Mutating a nanobody against the GreA/GreB C-terminal domain

The target is a bacterial transcription elongation factor GreA/GreB C-terminal domain-containing protein.

Target sequence: MSPESKEKYLKELDLEIIRSEESLASSEEARNRSDSPMTSRYDTMREIYAQESNVKRDLLDAAKAFKIFIKDTTPNSEISEGAEFDAELWDADEKIKGAIFAPFSIKLPGVQVITSKSPLGEAVKGLSAGRVFTYRVGEKTMAGIINDVK

Starting nanobody, with both chains numbered sequentially from their first residue: QVQLVESGGGLVQAGDSLRLACAASGIIDRIIFMGWFRQAPGKEREYIARIDKNGRNTYYADSVKGRYTISRDNAKNTAYLQMNSLKPEDTANYYCAAITLDDPSNPKNLRAYWGQGTQVTVSS

This is the structural model for those sequences.
């Protein structure tokens, strides 16, 4: 991706990592305060807090992994791993602004990923700005255009 | 190469109908889709309708669904857009597009060709 996009995402990810670390620390503190002599009631509350901590740790781990991925990106004129791109999805009446092409899916606020293994991902892989593409959704053929690659 | 010429635009009253035509010439055998876009002043272009080369598969944007009908006459290499129940919000420059597969050995070698547009103005 472009240097400007890389700086933006790294800054946003650094903030998300800090928030997730604070949230995880608070969740683990709540779990530790709920620990008590072994009873079945307290075991249920410990399981609930452990599930919350696991979810928050998964989010933190995802944000850290995505930061490493973004740091290793380079500017691209063609859609490849780490490229940021804009597109129009004509049959969906949708405009994509700033999607990231990656080999994995990720659930982070403010981040849109198009995975390389999806029908849309396969269709756009290797394309440059101005190129038209098609992809299938069920039996329907969809069409679009790449507006920019950075 | 493909050339597209739009016709049939004009000034009409709200509730009227218009039929736009898009005549294709050149290497038309490579066309896989024909479609219509519109752009009002100060707005982004809007994709409104598409028809495949055999005429069987169509698409309509929600903003025009039920009011507009896309069709084609393969003998004339012409796509039509029948626009009914026109509203002032339909006022725009209407563009035809054709999508071609320029190299059959490379299924990603698709290109778009655009007409110059035809103006539709709907008064209250």

Every structure and every outcome described here is a computer prediction; none of it comes from a binding experiment.

1. The first variant carries Arg111→Trp, in CDR3 of the nanobody. It is predicted to impair binding, so the starting design remains the baseline. In that design, Arg111 makes only light contact with the target's Val132, on a strand. With Trp in its place, the model no longer settles on a reliable placement of the nanobody, so there are no new contacts to compare. One plausible reason is size: a bulky, rigid aromatic may be hard to fit where the original side chain only grazes the surface.

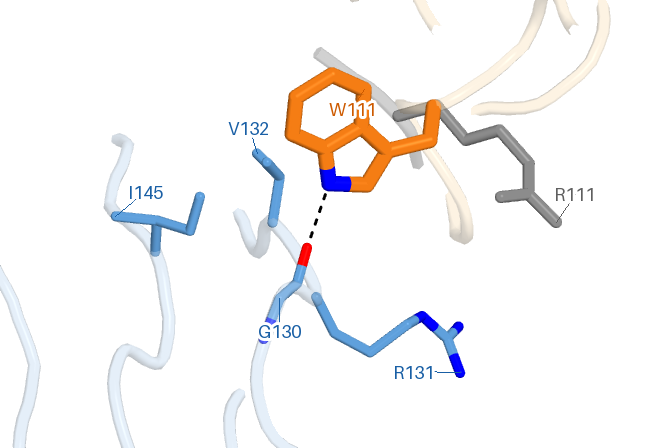
Arg111→Trp in close-up, with the old side chain in gray, the new one in orange, and target residues Gly130, Arg131, Val132 and Ile145 in blue. Throughout, dashed lines are the polar contacts of just the one model drawn; the discussion ignores those that don't recur across predictions.

2. Next comes Phe33→Thr, in CDR1. This mutation is expected to reduce affinity, and the baseline is unchanged. Phe33 rests against the target's Thr141, a strand residue, and offers it a broad aromatic face. Thr is much smaller and carries a hydroxyl group, and the predicted complex loses its well-defined arrangement. The likely cost is the lost aromatic surface, although without a dependable pose the contacts cannot confirm it.

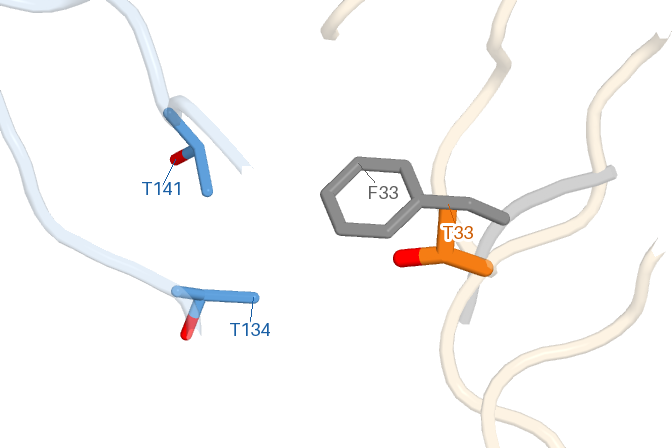
Phe33→Thr in close-up, beside target residues Thr134 and Thr141.

3. The third variant tests Leu110→Asp, near the end of CDR3. It is predicted to impair binding and is not carried forward. Leu110 lies against three neighboring strand residues of the target, Val132, Phe133 and Thr134, two of which are hydrophobic. Asp is shorter and negatively charged, and the model finds no convincing way to dock the result. A charge placed against a largely greasy patch probably explains the loss, since it would have to give up water without gaining a partner.

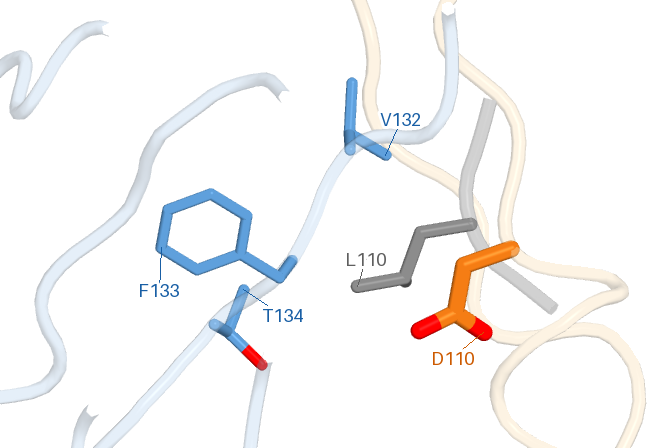
Leu110→Asp in close-up, beside target residues Val132, Phe133 and Thr134.

4. Position 33 in CDR1 changes again, this time as Phe33→Asn. The mutation is expected to reduce affinity, and the starting design stays in place. The contact at stake is the same one, between the nanobody's Phe33 and the target's Thr141. Asn is small and polar, and once more the prediction gives no trustworthy pose. As with Thr, the probable problem is the loss of a large aromatic side chain.

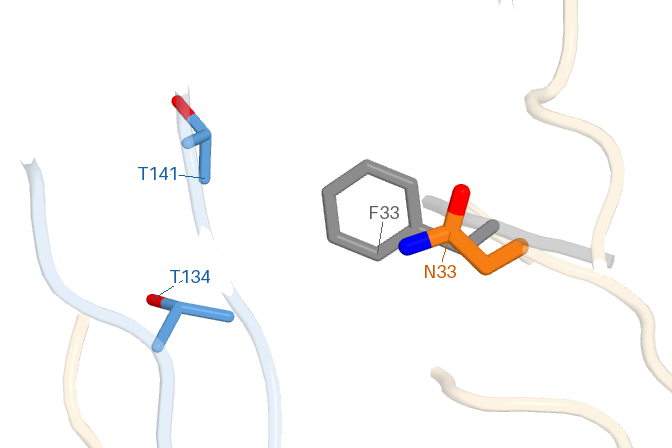
Phe33→Asn in close-up, beside target residues Thr134 and Thr141.

5. Lys108→Gln alters another CDR3 residue. It is predicted to impair binding, so the baseline holds. Lys108 is busy in the starting design: its side chain hydrogen-bonds to the backbone of the target's Glu122 and Lys125 and lies along Ala123 and Leu127, while its own backbone hydrogen-bonds to Arg131. Gln is also polar and can form hydrogen bonds, but it is shorter and uncharged. The model cannot place this variant with confidence, which suggests that Lys's length, its charge or both matter here.

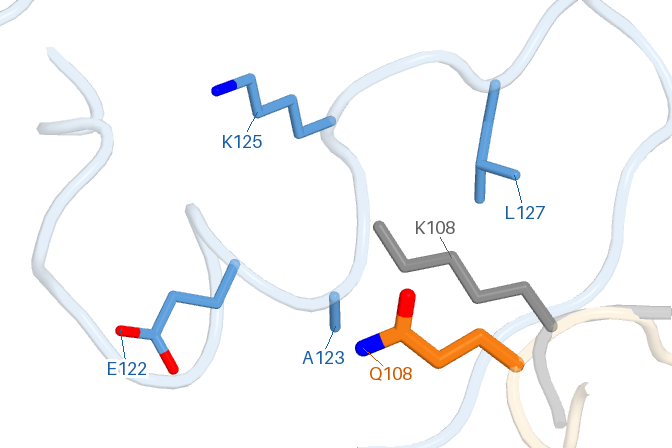
Lys108→Gln in close-up, beside target residues Glu122, Ala123, Lys125 and Leu127.

6. Phe33→Trp keeps position 33 aromatic but makes it larger. This variant is predicted to improve binding and becomes the new baseline. Where Phe33 met the target's Thr141, Trp33 now stacks its bulk against Trp90, a helix residue. Elsewhere in the nanobody, Ala112 gains contact with Val132 and Trp114 with Trp90, while Arg50 gives up its hydrogen bond to the backbone of Thr141. The added aromatic surface beside Trp90 is a reasonable explanation for the gain.

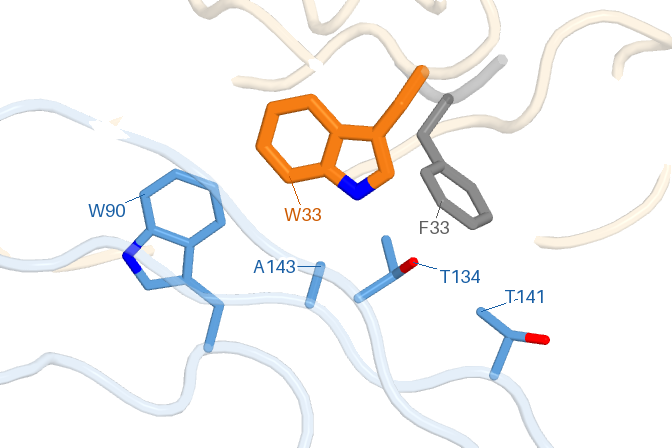
Phe33→Trp in close-up, beside target residues Trp90, Thr134, Thr141 and Ala143.

7. Arg50→Lys, in CDR2, swaps one positively charged side chain for another. It is expected to reduce affinity, and the Trp33 design remains the baseline. Arg50 forms a salt bridge with the target's Asp91, and Lys50 forms one too. The only other recorded change is that Ala112 loses its contact with Val132. Keeping the charge pair is therefore not enough to preserve the prediction, and these contacts do not fully show why. Arg's larger, more extended charged group may simply suit the site better.

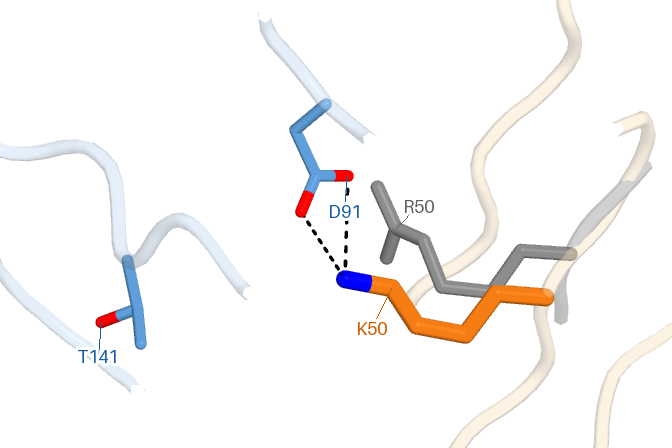
Arg50→Lys in close-up, beside target residues Asp91 and Thr141.

8. Tyr59→Val, also in CDR2, replaces a large aromatic with a small hydrophobic residue. It is predicted to improve binding by a wide margin and becomes the new baseline. In the previous baseline, Tyr59 only skims the target's Trp90, Asp91 and Asp93; Val59 keeps just a faint contact with Asp91. Asn109 gains a hydrogen bond to Arg131, but Tyr47 loses its hydrogen bond to Asp91, Ile99 its contact with Trp90, and Lys108 its backbone hydrogen bond to Arg131. On paper that is more lost than gained, so the contacts do not explain the large improvement. They show only that Tyr59 was contributing little directly.

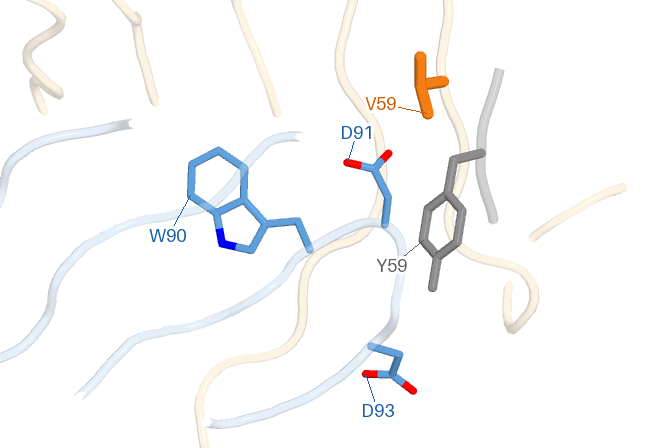
Tyr59→Val in close-up, beside target residues Trp90, Asp91 and Asp93.

9. This variant combines two CDR3 mutations, Asp102→Glu + Arg111→Trp. Together they are predicted to impair binding severely, and the Val59 design remains the baseline. Asp102 has no steady contact with the target beforehand, and Arg111 only brushes Arg131 and Val132. With both changes in place, the model gives no dependable pose. The pair cannot by itself assign the blame, though Trp at 111 was also unfavorable when tried alone in the starting design.

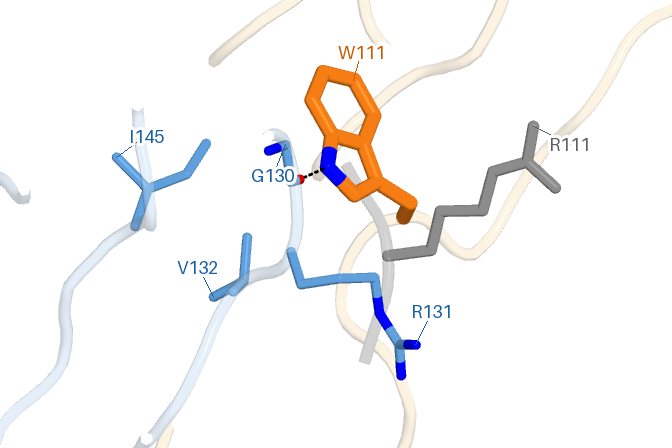
Arg111→Trp from the double variant in close-up, beside target residues Gly130, Arg131, Val132 and Ile145.

10. Asp102→Glu now appears alone. Predicted binding is essentially unchanged, and the baseline is kept. Neither the original Asp nor the slightly longer Glu makes a steady contact with the target, and both carry a negative charge, so a neutral result is unsurprising. It also helps in reading the previous variant: the severe loss there probably owes much more to Trp111, or to the combination, than to Glu102 on its own.

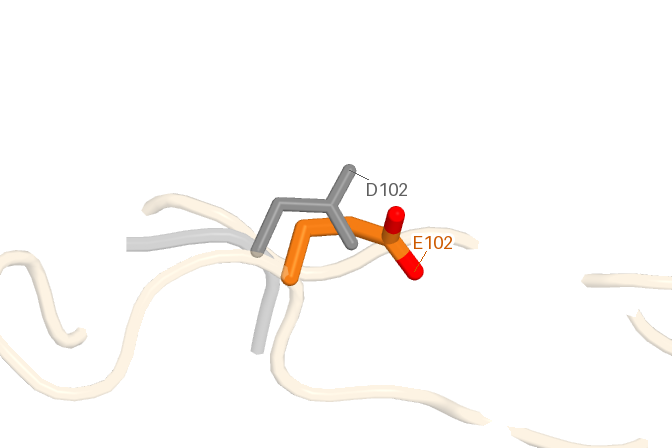
Asp102→Glu in close-up, with no target residue near enough to be drawn.

11. Two Tyr residues arrive together in Arg50→Tyr + Arg111→Tyr, one in CDR2 and one in CDR3. The variant is expected to reduce affinity sharply and is not adopted. Arg50 starts with a salt bridge to the target's Asp91 and a hydrogen bond to the backbone of Thr141. Tyr50 keeps the hydrogen bond but merely rests against Asp91. Tyr111 touches Val132 as lightly as Arg111 did, without the faint contact to Arg131. Farther away, Arg45 loses a hydrogen bond to Asn147, Asn109 one to Arg131, and Leu110 its contact with Val132, while the nanobody's Glu46 ends up near Asp93, which has the same charge. Losing the positive charge opposite Asp91 is a likely contributor, but the two mutations cannot be separated here.

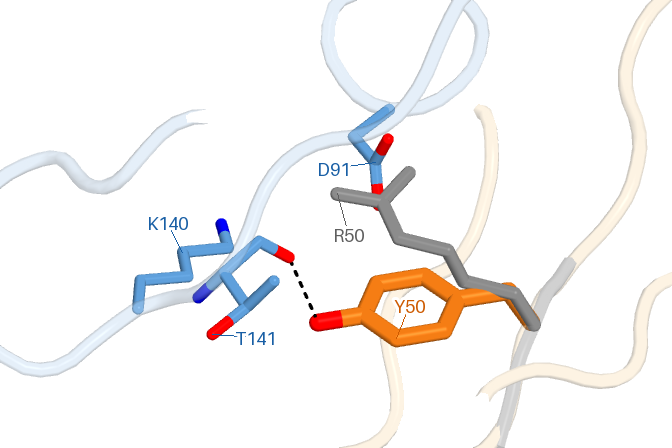
Arg50→Tyr in close-up, with the old binder laid onto the new pose, beside target residues Asp91, Lys140 and Thr141.

12. Arg111→Gln removes the charge at position 111 while keeping a polar side chain. Predicted binding stays about level, so the baseline does not move. Arg111 and Gln111 make the same slight contacts with the target's Arg131 and Val132. The positive charge seems to earn little here, which makes sense beside a target residue that is itself positively charged.

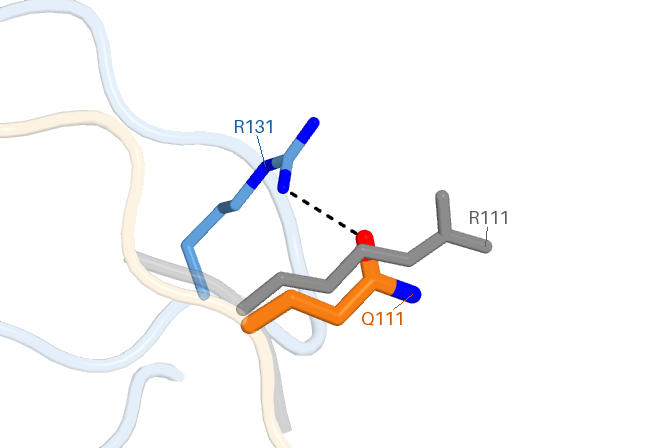
Arg111→Gln in close-up, beside target residue Arg131.

13. Asn109→Ser + Leu110→Met changes two adjacent CDR3 residues. The pair is predicted to improve binding and becomes the new baseline. Asn109 had a hydrogen bond to the target's Arg131; Ser109 makes one through its backbone. Met110 still covers Val132 and Phe133, as Leu110 did, and trades a backbone hydrogen bond to Arg131 for one between its backbone and that of Val132. Around them, Ile99 regains contact with Trp90, Lys108 with Leu127, and Asp102 forms a salt bridge with Arg131. A flexible, hydrophobic Met appears to suit this strand, but the credit belongs to the pair, since neither mutation is tested alone.

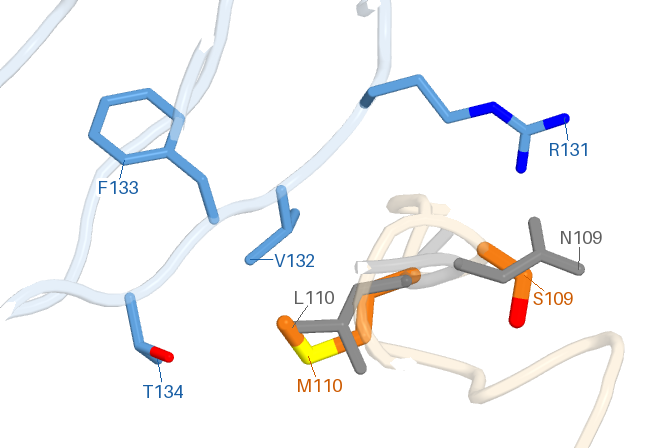
Asn109→Ser + Leu110→Met in close-up, beside target residues Arg131, Val132, Phe133 and Thr134.

14. Met110→Val keeps position 110 hydrophobic but shortens and branches the side chain. It is predicted to impair binding, and the Ser109/Met110 design remains the baseline. Val110 reaches Val132, Phe133 and Thr134 on the target, yet the backbone pairing with Val132 disappears and the whole pose shifts. Trp33 gains contact with Trp90 and a hydrogen bond to Asp91, and Glu44 gains a salt bridge with Lys95, but Ile99 lets go of both Trp90 and Val132. Hydrophobic character alone thus seems insufficient at 110; the side chain's size or shape probably matters as well.

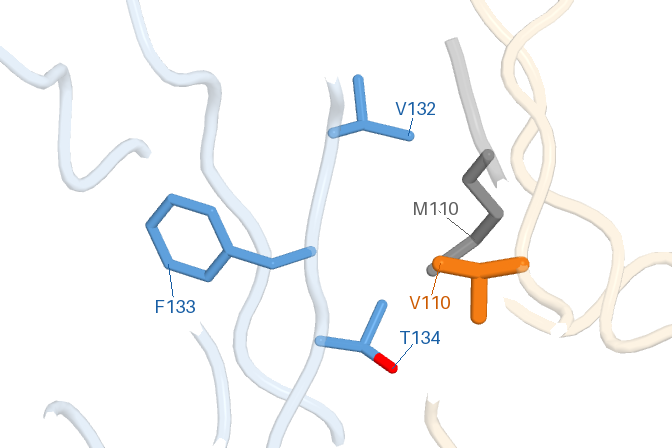
Met110→Val in close-up, beside target residues Val132, Phe133 and Thr134.

15. Ala112→Met enlarges a small residue near the end of CDR3. It is expected to reduce affinity strongly, and the baseline stands. Ala112 pairs backbone to backbone with the target's Gly130. Met112 instead lays its side chain against Trp90 and Val132, and that pairing is gone. Trp33 and Val59 pick up contacts with Trp90 and Asp91, and Glu44 a salt bridge with Lys95, but Arg45 loses its hydrogen bond to Asn147 and Ile99 its contact with Trp90. The extra bulk probably costs more in displaced contacts than it returns in hydrophobic ones.

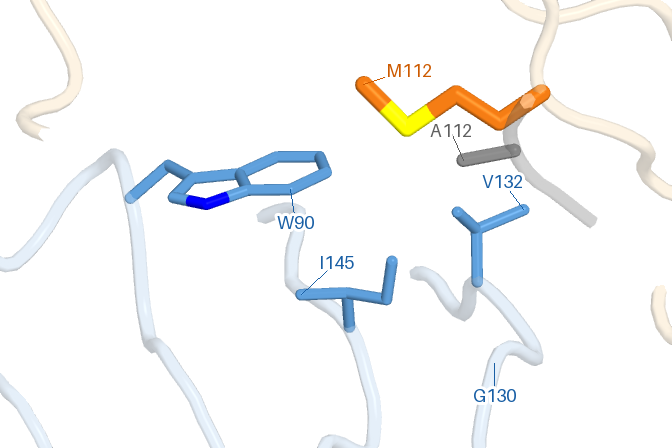
Ala112→Met in close-up, beside target residues Trp90, Gly130, Val132 and Ile145.

16. Arg111→Ile puts a hydrophobic residue at a position that has already seen several replacements. Predicted binding barely changes, and the baseline is retained. Arg111 lies against the target's Arg131, and so does Ile111. As with Gln, removing the positive charge does no apparent harm, probably because it faces another positive charge.

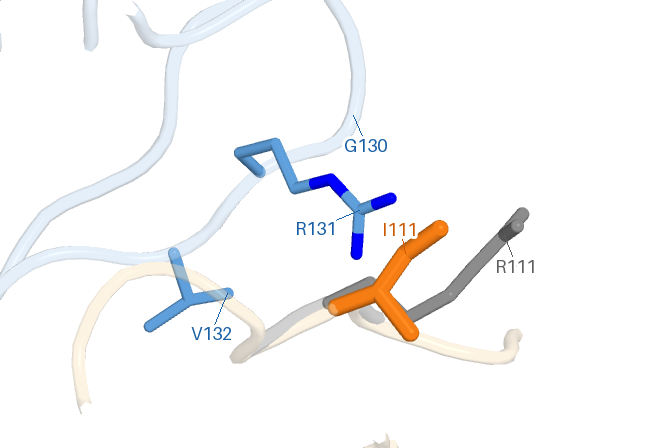
Arg111→Ile in close-up, beside target residues Gly130, Arg131 and Val132.

17. Arg50→Lys returns in CDR2, now in the improved background. It is predicted to impair binding, and the baseline is not replaced. Lys50 again keeps the salt bridge with the target's Asp91, and Met110 even gains contact with Thr134. The visible contacts do not account for the drop, but the preference for Arg over Lys now appears in two different backgrounds.

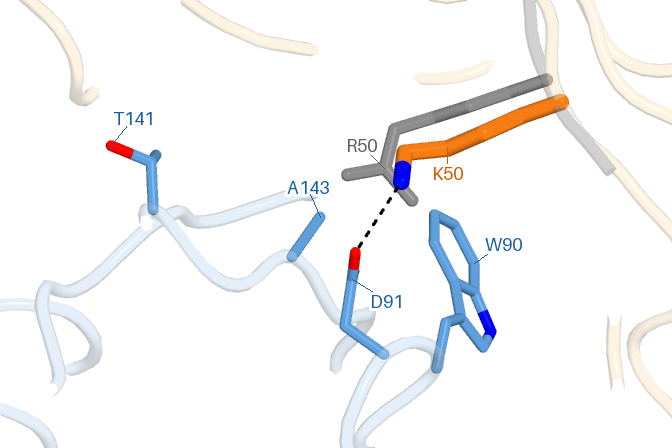
Arg50→Lys in close-up, beside target residues Trp90, Asp91, Thr141 and Ala143.

The best design overall is therefore the one reached with Asn109→Ser + Leu110→Met, which also carries Phe33→Trp and Tyr59→Val. It is predicted to bind far better than the starting nanobody, and its modelled interface is a confident one.

Final nanobody: QVQLVESGGGLVQAGDSLRLACAASGIIDRIIWMGWFRQAPGKEREYIARIDKNGRNTVYADSVKGRYTISRDNAKNTAYLQMNSLKPEDTANYYCAAITLDDPSNPKSMRAYWGQGTQVTVSS

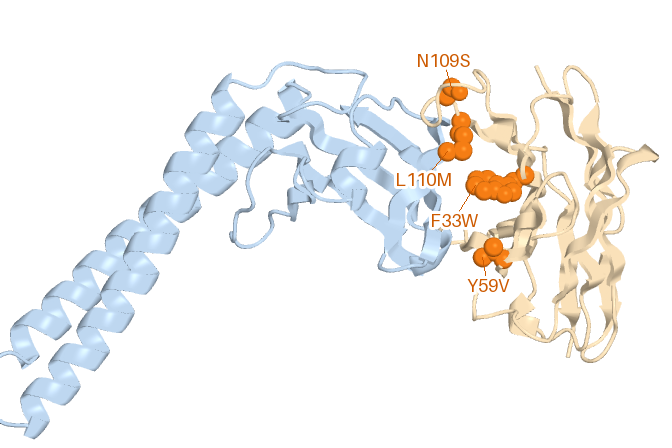
The whole final complex, with the target in pale blue, the nanobody in pale orange, and the side chains that differ from the start shown as orange spheres.

What this target wants from a binder, as far as the predictions go, is a hydrophobic and aromatic core framed by a few well-placed charges. At position 33, they favor a large aromatic: Trp over Phe, with small polar Thr and Asn both unfavorable. Trp33's partner varies between models, from Trp90 to Thr134 in the final one, so its bulk is a safer lesson than any single contact. At position 110, they favor a hydrophobic side chain against Val132 and Phe133. Met does better than Val, Asp does poorly, and Met's advantage over Leu remains tied to the Ser109 that came with it.

Charge matters at two other places. Arg50 faces Asp91, and Lys is a consistently weaker substitute even though it keeps the salt bridge. Lys108 reaches the backbone of Glu122 and Lys125, and the one replacement tried, Gln, is unfavorable. The framework residue Arg45, never mutated here, adds a salt bridge with Glu88.

Small residues also have their place. Ala112 sits close enough to pair with Gly130 through its backbone, and the larger Met is strongly disfavored. Val at 59 is much preferred to Tyr, for reasons the contacts leave open. Position 111 is permissive toward Arg, Gln and Ile, but Trp is best avoided, and Tyr is doubtful because it was tried only alongside a change at Arg50. Swapping Asp102 for Glu made no real difference, though that was before Asp102 gained its predicted salt bridge with Arg131, so it deserves more caution in the final design.